# Mutations in a nanobody designed against ribosomal protein bS20

The target is the bacterial small ribosomal subunit protein bS20.

Target sequence: MANTKSAKKRVLQNESRRQRNVARRSAIKTAAKKVIDALSSNDITGARELLIKAESQIARACGKGVLKKNTAARRVSVLAKKVAKAELAQ

Starting nanobody binder (numbered sequentially, not by an antibody scheme): QVQLQESGGGLVQAGGSLRLSCAASGYPFSSLNMGWYRQAPGKEREFVAAILNTGITFYADSVKGRFTISRDNAKNTVYLQMNSLKPEDTAVYYCAAVLTRGSGVTRYWGQGTQVTVSS

In silico complex, binder last:
Amino acid sequence: MANTKSAKKRVLQNESRRQRNVARRSAIKTAAKKVIDALSSNDITGARELLIKAESQIARACGKGVLKKNTAARRVSVLAKKVAKAELAQ
Amino acid sequence: QVQLQESGGGLVQAGGSLRLSCAASGYPFSSLNMGWYRQAPGKEREFVAAILNTGITFYADSVKGRFTISRDNAKNTVYLQMNSLKPEDTAVYYCAAVLTRGSGVTRYWGQGTQVTVSS
């Protein structure tokens, strides 16, 4: 049987990972909202800069297994289309 | 670096049709977002239509349903099919290429082609 010390270490490691993954998902929601808010205030240059930051956070979450590859691509695509539309309409 | 050459402008009667072409060179065309803009005498240049490198299109409200933007990546060319033309569509039409690198957005402009719609 695995000893109690080994099992306890695994439980603590699992809870720490869960807390980090919750934080990553929350940070992605915040980053996406910042892009949308910048577009709503007609700050199109700022929206582009925020998009780059959101892309980075989404890619990191995907690499950590918090988001599936297809989900990450869709979220980036939605934001990128909104920013591109605003840039082209100027 | 991106070079744009418009063609297809001219004089047409109201209700008529015209097709503009814009050939692009100097950059991989499949990576460019392309657009058409127009400027009537005494007015500011205004957005008409755009097509992203992904094929997604956008139109100004004033041209929706009448104009169609398309691209042919094999020919490095973007098109604007203009149907049901009105005298209000009279303007110099400019092709534009939009290149995004990181946070930077660069716009390249053609020299323009005149479209005149007579009543």

All structures and binding outcomes here are computed predictions, not measurements.

Round 1. With Val98Leu and Arg107Phe in CDR3, the binder is predicted to bind worse than the starting design. Originally, Val98 rests against target Leu88, while Arg107 hydrogen-bonds to target Gln90 and the backbone of target Glu87. The variant has no reliable modelled pose. A phenylalanine side chain cannot make those hydrogen bonds, which may explain the decline, but the two mutations are not separated. Neither is kept.

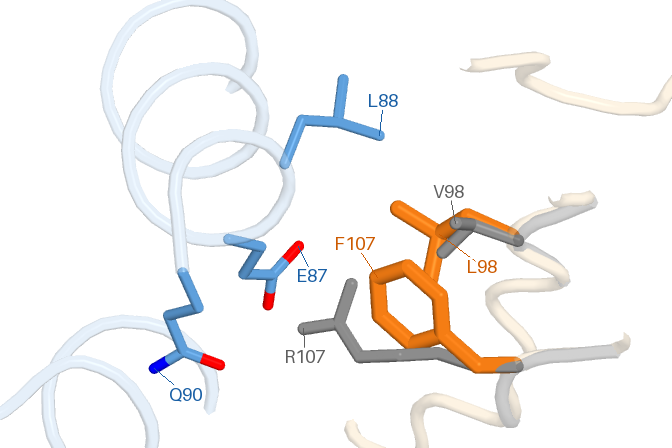
Val98Leu and Arg107Phe overlaid on the earlier pose, with old side chains gray, new ones orange, and target Glu87, Leu88 and Gln90 blue. The close-ups each come from a single predicted structure, whose polar contacts are dashed; the description keeps to bonds found in a majority of the models.

Round 2. The next variant carries Thr100Gln and Ser103Val in CDR3, and its predicted binding is weaker than that of the starting design. Beforehand, Thr100 lies against target Arg48, and Ser103 grazes target Arg48, Glu49 and Ile52. The variant cannot be placed with confidence, so the cause remains open, and the starting design stands.

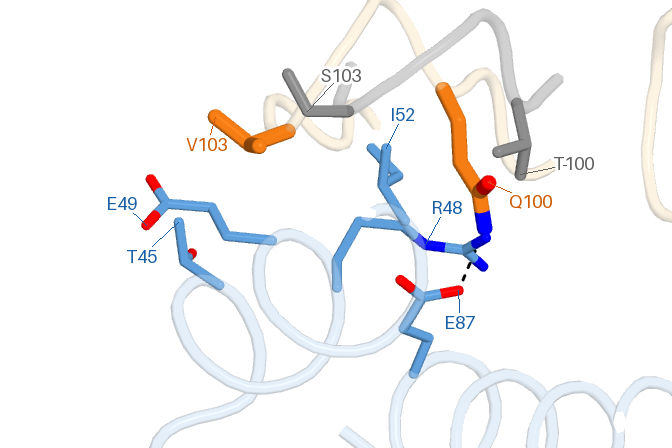
Thr100Gln and Ser103Val with target Thr45, Arg48, Glu49, Ile52 and Glu87.

Round 3. When the binder takes Thr54Asp in CDR2 and Gly104Thr in CDR3, the complex is expected to form more readily. Thr54 has no stable partner, whereas Asp54 forms a salt bridge with target Lys81. Position 104 makes no lasting contact in either form, and binder Arg107 loses its hydrogen bond to target Gln90. The new charge pair is the likeliest explanation, although it is not tested alone. Both mutations are carried forward.

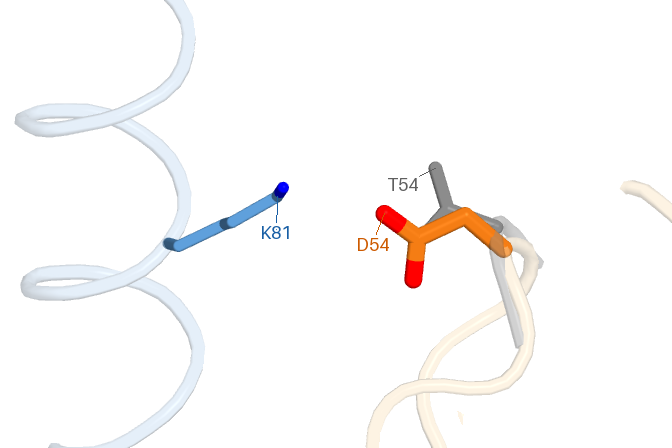
Thr54Asp with target Lys81.

Round 4. Taken together, Val105Ser and Arg107Phe in CDR3 are predicted to disfavor binding relative to the best design so far. Ser105 replaces valine's packing against target Glu87 with hydrogen bonds to target Arg48 and Glu87, and binder Ser103 settles against target Arg48 and Glu49. Phe107 leans on Glu87 but lacks arginine's hydrogen bond to its backbone. That loss may outweigh the added contacts, and both mutations are dropped.

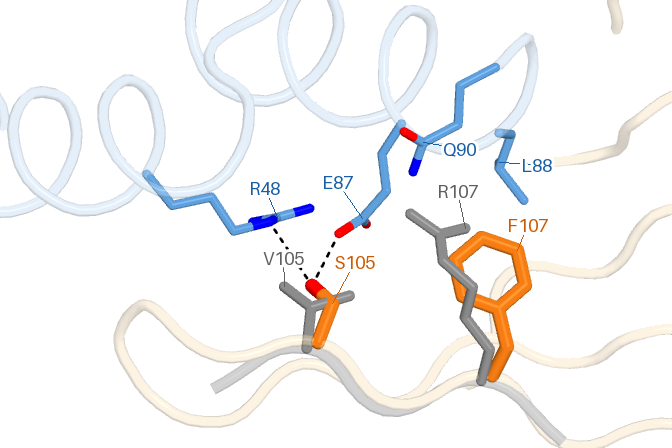
Val105Ser and Arg107Phe with target Arg48, Glu87, Leu88 and Gln90.

Round 5. For the variant combining Ile56Thr, Val98Leu and Ser103Ala, predicted affinity rises. In CDR2, Thr56 hydrogen-bonds to target Lys81 where isoleucine only packs, giving the lysine another polar partner. In CDR3, the longer Leu98 reaches target Glu87 as well as Leu88, while binder Val105 loses its packing against Glu87. Ala103, like serine, only skims the target. No single mutation can be credited, and all three enter the best design so far.

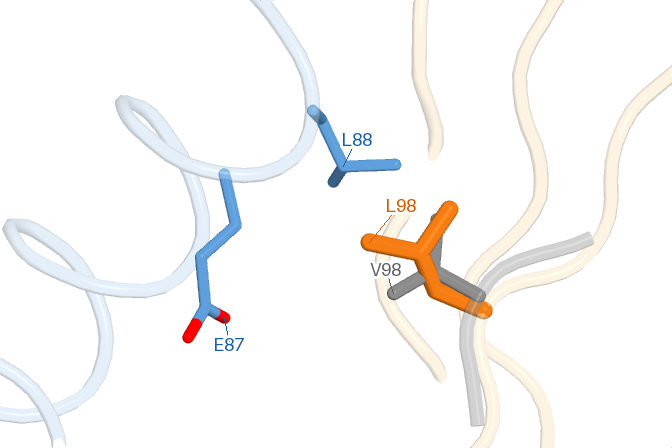
Val98Leu with target Glu87 and Leu88.

Round 6. In silico, Phe58Leu, Leu98Phe and Val105Tyr should lower affinity sharply. Before the change, Phe58 in CDR2 sits against target Lys85, Leu98 contacts target Glu87 and Leu88, and Val105 brushes target Arg48 and Glu87. No dependable pose emerges for the variant. Two new aromatic rings may crowd CDR3, or the ring at position 58 may be missed. The set is discarded.

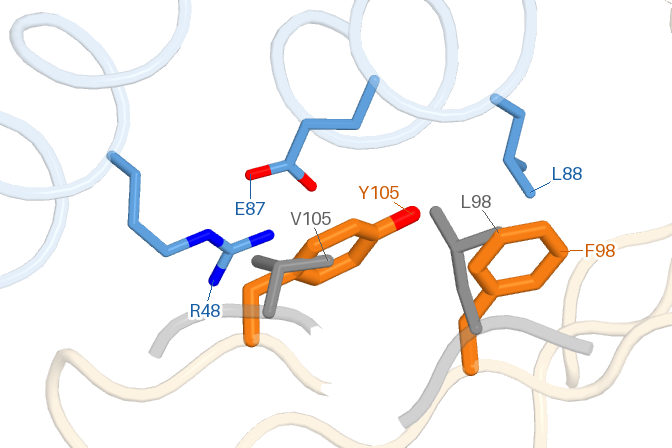
Leu98Phe and Val105Tyr with target Arg48, Glu87 and Leu88.

Round 7. With Gly102Ala and Arg107Leu in CDR3, the binder is predicted to bind far worse. Gly102 makes only glancing contact with target Arg48 and Ile52, but Arg107 supplies a hydrogen bond to the backbone of target Glu87 that a leucine side chain cannot. The variant's placement is uncertain, so blaming that loss is an inference. Neither mutation is retained.

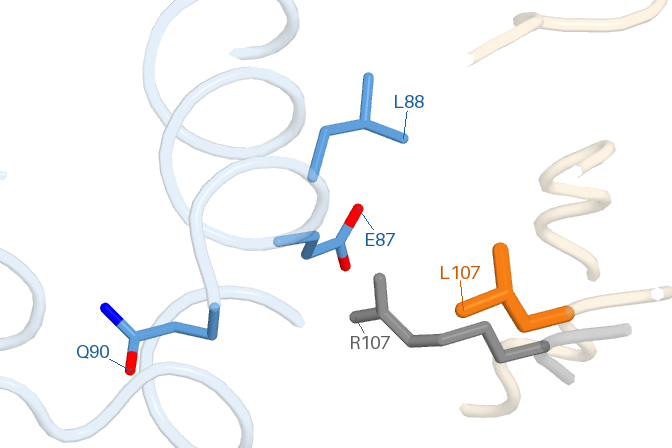
Arg107Leu with target Glu87, Leu88 and Gln90.

Round 8. The variant assessed here carries Phe58Gln, Thr100Gln and Arg107His, and its computed binding is much weaker than that of the best design so far. Gln58 preserves contact with target Lys85 and adds a hydrogen bond to its backbone. However, Gln100 retains little of threonine's contact with target Arg48, and His107 scarcely reaches target Glu87. Binder Leu52 also shifts from target Ala84 to Lys85. The new bond seemingly cannot offset a looser CDR3, and the variant is set aside.

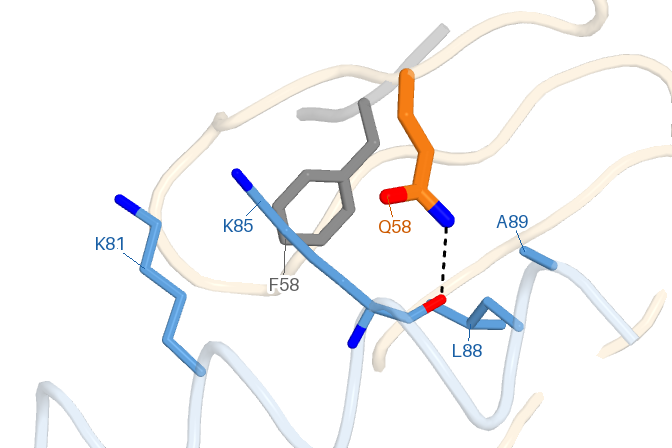
Phe58Gln with target Lys81, Lys85, Leu88 and Ala89.

Round 9. If the binder undergoes Thr100Val, the complex is expected to form about as readily. Valine resembles threonine in size and branching, and both rest against target Arg48. This suggests that the contact does not need the hydroxyl group. The best design so far keeps Thr100.

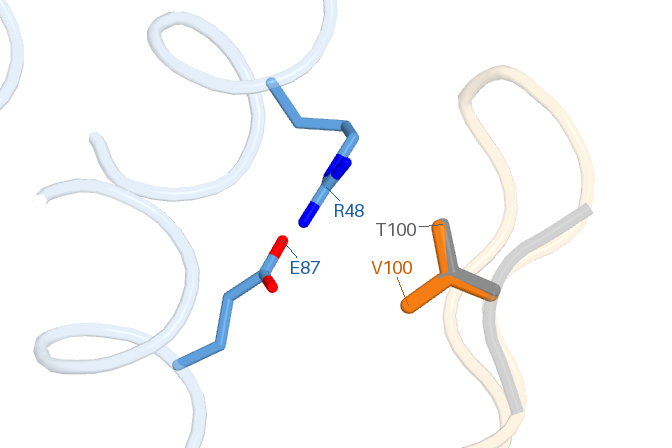
Thr100Val with target Arg48 and Glu87.

Round 10. On its own, Asn33Met in CDR1 appears neutral for predicted binding. Asparagine only grazes target Ala84 and Leu88, whereas methionine packs against both. A nonpolar side chain suits these partners chemically, so the contacts do not explain the absence of a gain. Asn33 stays.

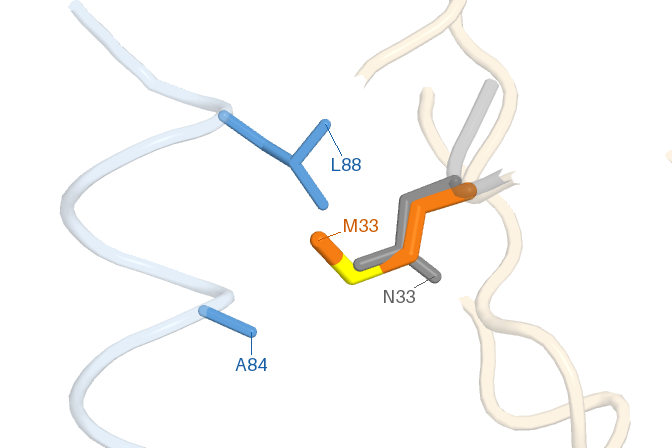
Asn33Met with target Ala84 and Leu88.

Round 11. For the Asp54Ser and Leu98Arg variant, predicted affinity falls steeply. Serine lacks the charge that pairs Asp54 with target Lys81, and arginine puts a long, positive side chain where Leu98 meets target Glu87 and Leu88. Either could be responsible, and there is no trustworthy pose to distinguish them. Both are dropped.

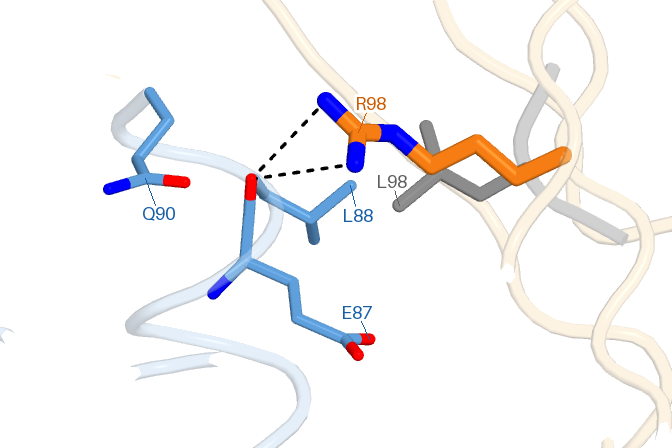
Leu98Arg with target Glu87, Leu88 and Gln90.

Round 12. By computation, Gly102Phe should leave affinity about unchanged. Despite its size, phenylalanine makes only marginal contact with target Arg48 and Ile52, as glycine does. This CDR3 position probably lies at the rim of the interface, where a ring fits without contributing. Gly102 is retained.

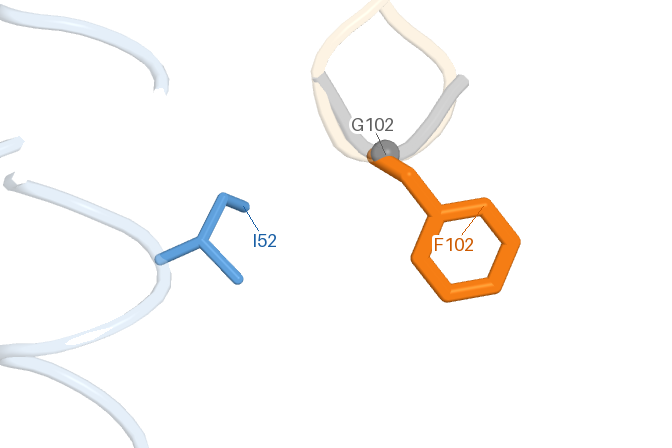
Gly102Phe with target Ile52.

Round 13. With Asp54Trp, Gly102Trp and Val105Asp in place, the binder is predicted to bind far worse. Trp54 cannot maintain the salt bridge to target Lys81, and Asp105 may be repelled by target Glu87, which Val105 lightly touches. Trp102 adds bulk near target Ile52. These explanations are tentative because no convincing pose is found, and none of the mutations is kept.

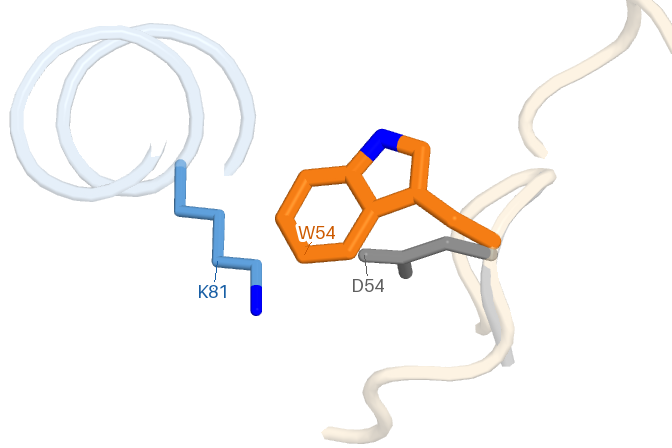
Asp54Trp overlaid on the earlier pose, with target Lys81.

Round 14. This variant pairs Thr100Trp with Gly102Val, and its modelled binding is much weaker than that of the best design so far. Trp100 lies against target Ala84 and Glu87 instead of Arg48, and Val102 now meets target Ile52. Binder Phe58 gains packing against target Lys81, Ala84 and Leu88, but binder Asp54 and Thr56 both lose their polar links to Lys81. The added bulk in CDR3 may shift the binder at the expense of those links. The pair is discarded.

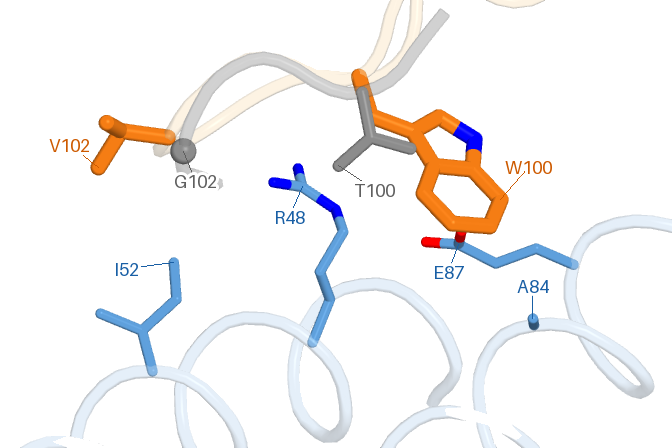
Thr100Trp and Gly102Val with target Arg48, Ile52, Ala84 and Glu87.

Round 15. When the binder takes Asp54Lys, Thr56Val and Leu98Ile, the complex is expected to form far less readily. Lys54 has no stable contact, consistent with repulsion from target Lys81, and Val56 touches that lysine without threonine's hydrogen bond. Ile98 keeps contact with target Leu88 but not Glu87. Binder Phe58 gains packing against Leu88, and binder Arg107 a hydrogen bond to target Gln90, apparently too little to replace the polar contacts at Lys81. The best design so far is unchanged.

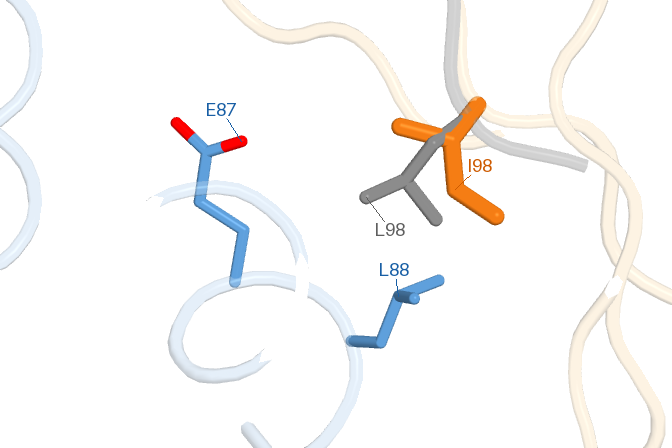
Leu98Ile with target Glu87 and Leu88.

Round 16. Taken alone, Leu98Asp is predicted to favor binding. Asp98 gives up leucine's contact with target Glu87 but still rests against target Leu88, and binder Arg107 gains a hydrogen bond to the backbone of target Gln90. An acid is not an obvious partner for leucine, so the benefit may be indirect, perhaps through positioning Arg107. The mutation is carried forward.

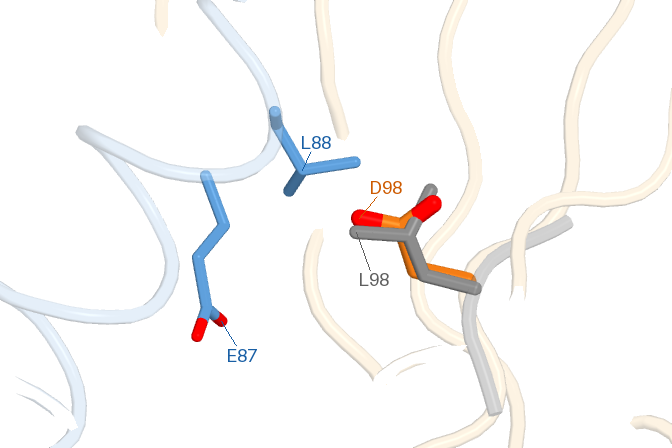
Leu98Asp with target Glu87 and Leu88.

Round 17. For the Asp54Thr and Thr100Val variant, predicted affinity falls far below that of the best design so far. Asp54 pairs with target Lys81 and Thr100 contacts target Arg48, but their replacements cannot be reliably placed. Since Thr100Val alone is about neutral in round 9, albeit with Leu98 present, the loss of the salt bridge is the likelier cause. Neither mutation is kept.

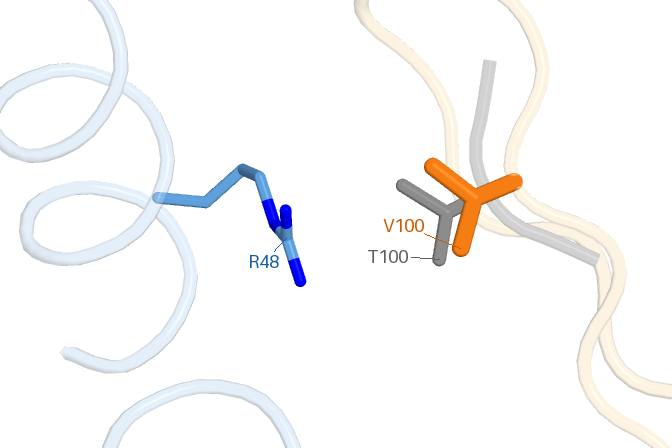
Thr100Val overlaid on the earlier pose, with target Arg48.

Round 18. In silico, Ala50Gln, Ala103Trp and Arg107Lys should greatly lower affinity. Ala50 in CDR2 sits against target Leu88, where glutamine may not fit, and Ala103 skims target Arg48, Glu49 and Ile52. Lysine keeps the charge of Arg107 but may not span the backbones of target Glu87 and Gln90 as arginine's broader tip does. Without a credible pose, these possibilities stay unresolved, and all three mutations are dropped.

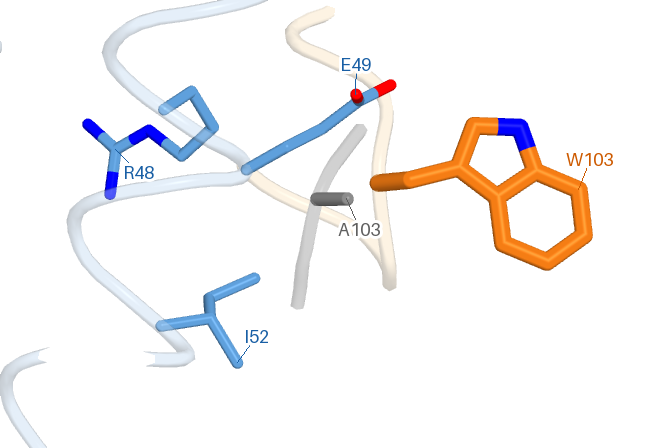
Ala103Trp overlaid on the earlier pose, with target Arg48, Glu49 and Ile52.

The best design overall comes from round 16 and differs from the start by Thr54Asp, Ile56Thr, Val98Asp, Ser103Ala and Gly104Thr. Its predicted binding is far better than that of the starting design, and its interface is modelled with moderate confidence.

Final sequence: QVQLQESGGGLVQAGGSLRLSCAASGYPFSSLNMGWYRQAPGKEREFVAAILNDGTTFYADSVKGRFTISRDNAKNTVYLQMNSLKPEDTAVYYCAADLTRGATVTRYWGQGTQVTVSS

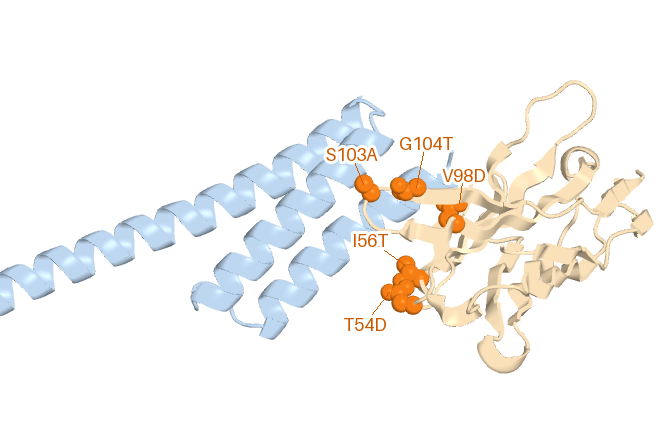
The final complex, with the target pale blue, the binder pale orange, and side chains that differ from the start as orange spheres.

The predictions favor a binder that surrounds the end of the target's C-terminal helix. Target Leu88 is central, enclosed by binder Asn33, Ala50, Asp98 and the framework residues Tyr37 and Phe47, with Tyr37 also hydrogen-bonding to its backbone. Binder Leu52 adds nonpolar packing against target Lys81 and Ala84, as binder Phe58 does against target Lys85.

Polar contacts flank this core. Target Lys81 appears best served by an acid at binder position 54 and a small hydrogen-bonding residue at 56. Arginine is favored at binder position 107, where it reaches the backbone of target Glu87 and Gln90. Every variant that replaces Asp54 or Arg107 fares worse, although each also carries other mutations. At binder position 98, aspartate outperforms leucine, and at 100, a compact threonine or valine suits target Arg48.

The predictions give no advantage to methionine at binder position 33 or phenylalanine at 102. They argue against combinations that put large side chains at 50 or 100, and against trading the polar contacts at target Lys81 and the C-terminal backbone for more packing.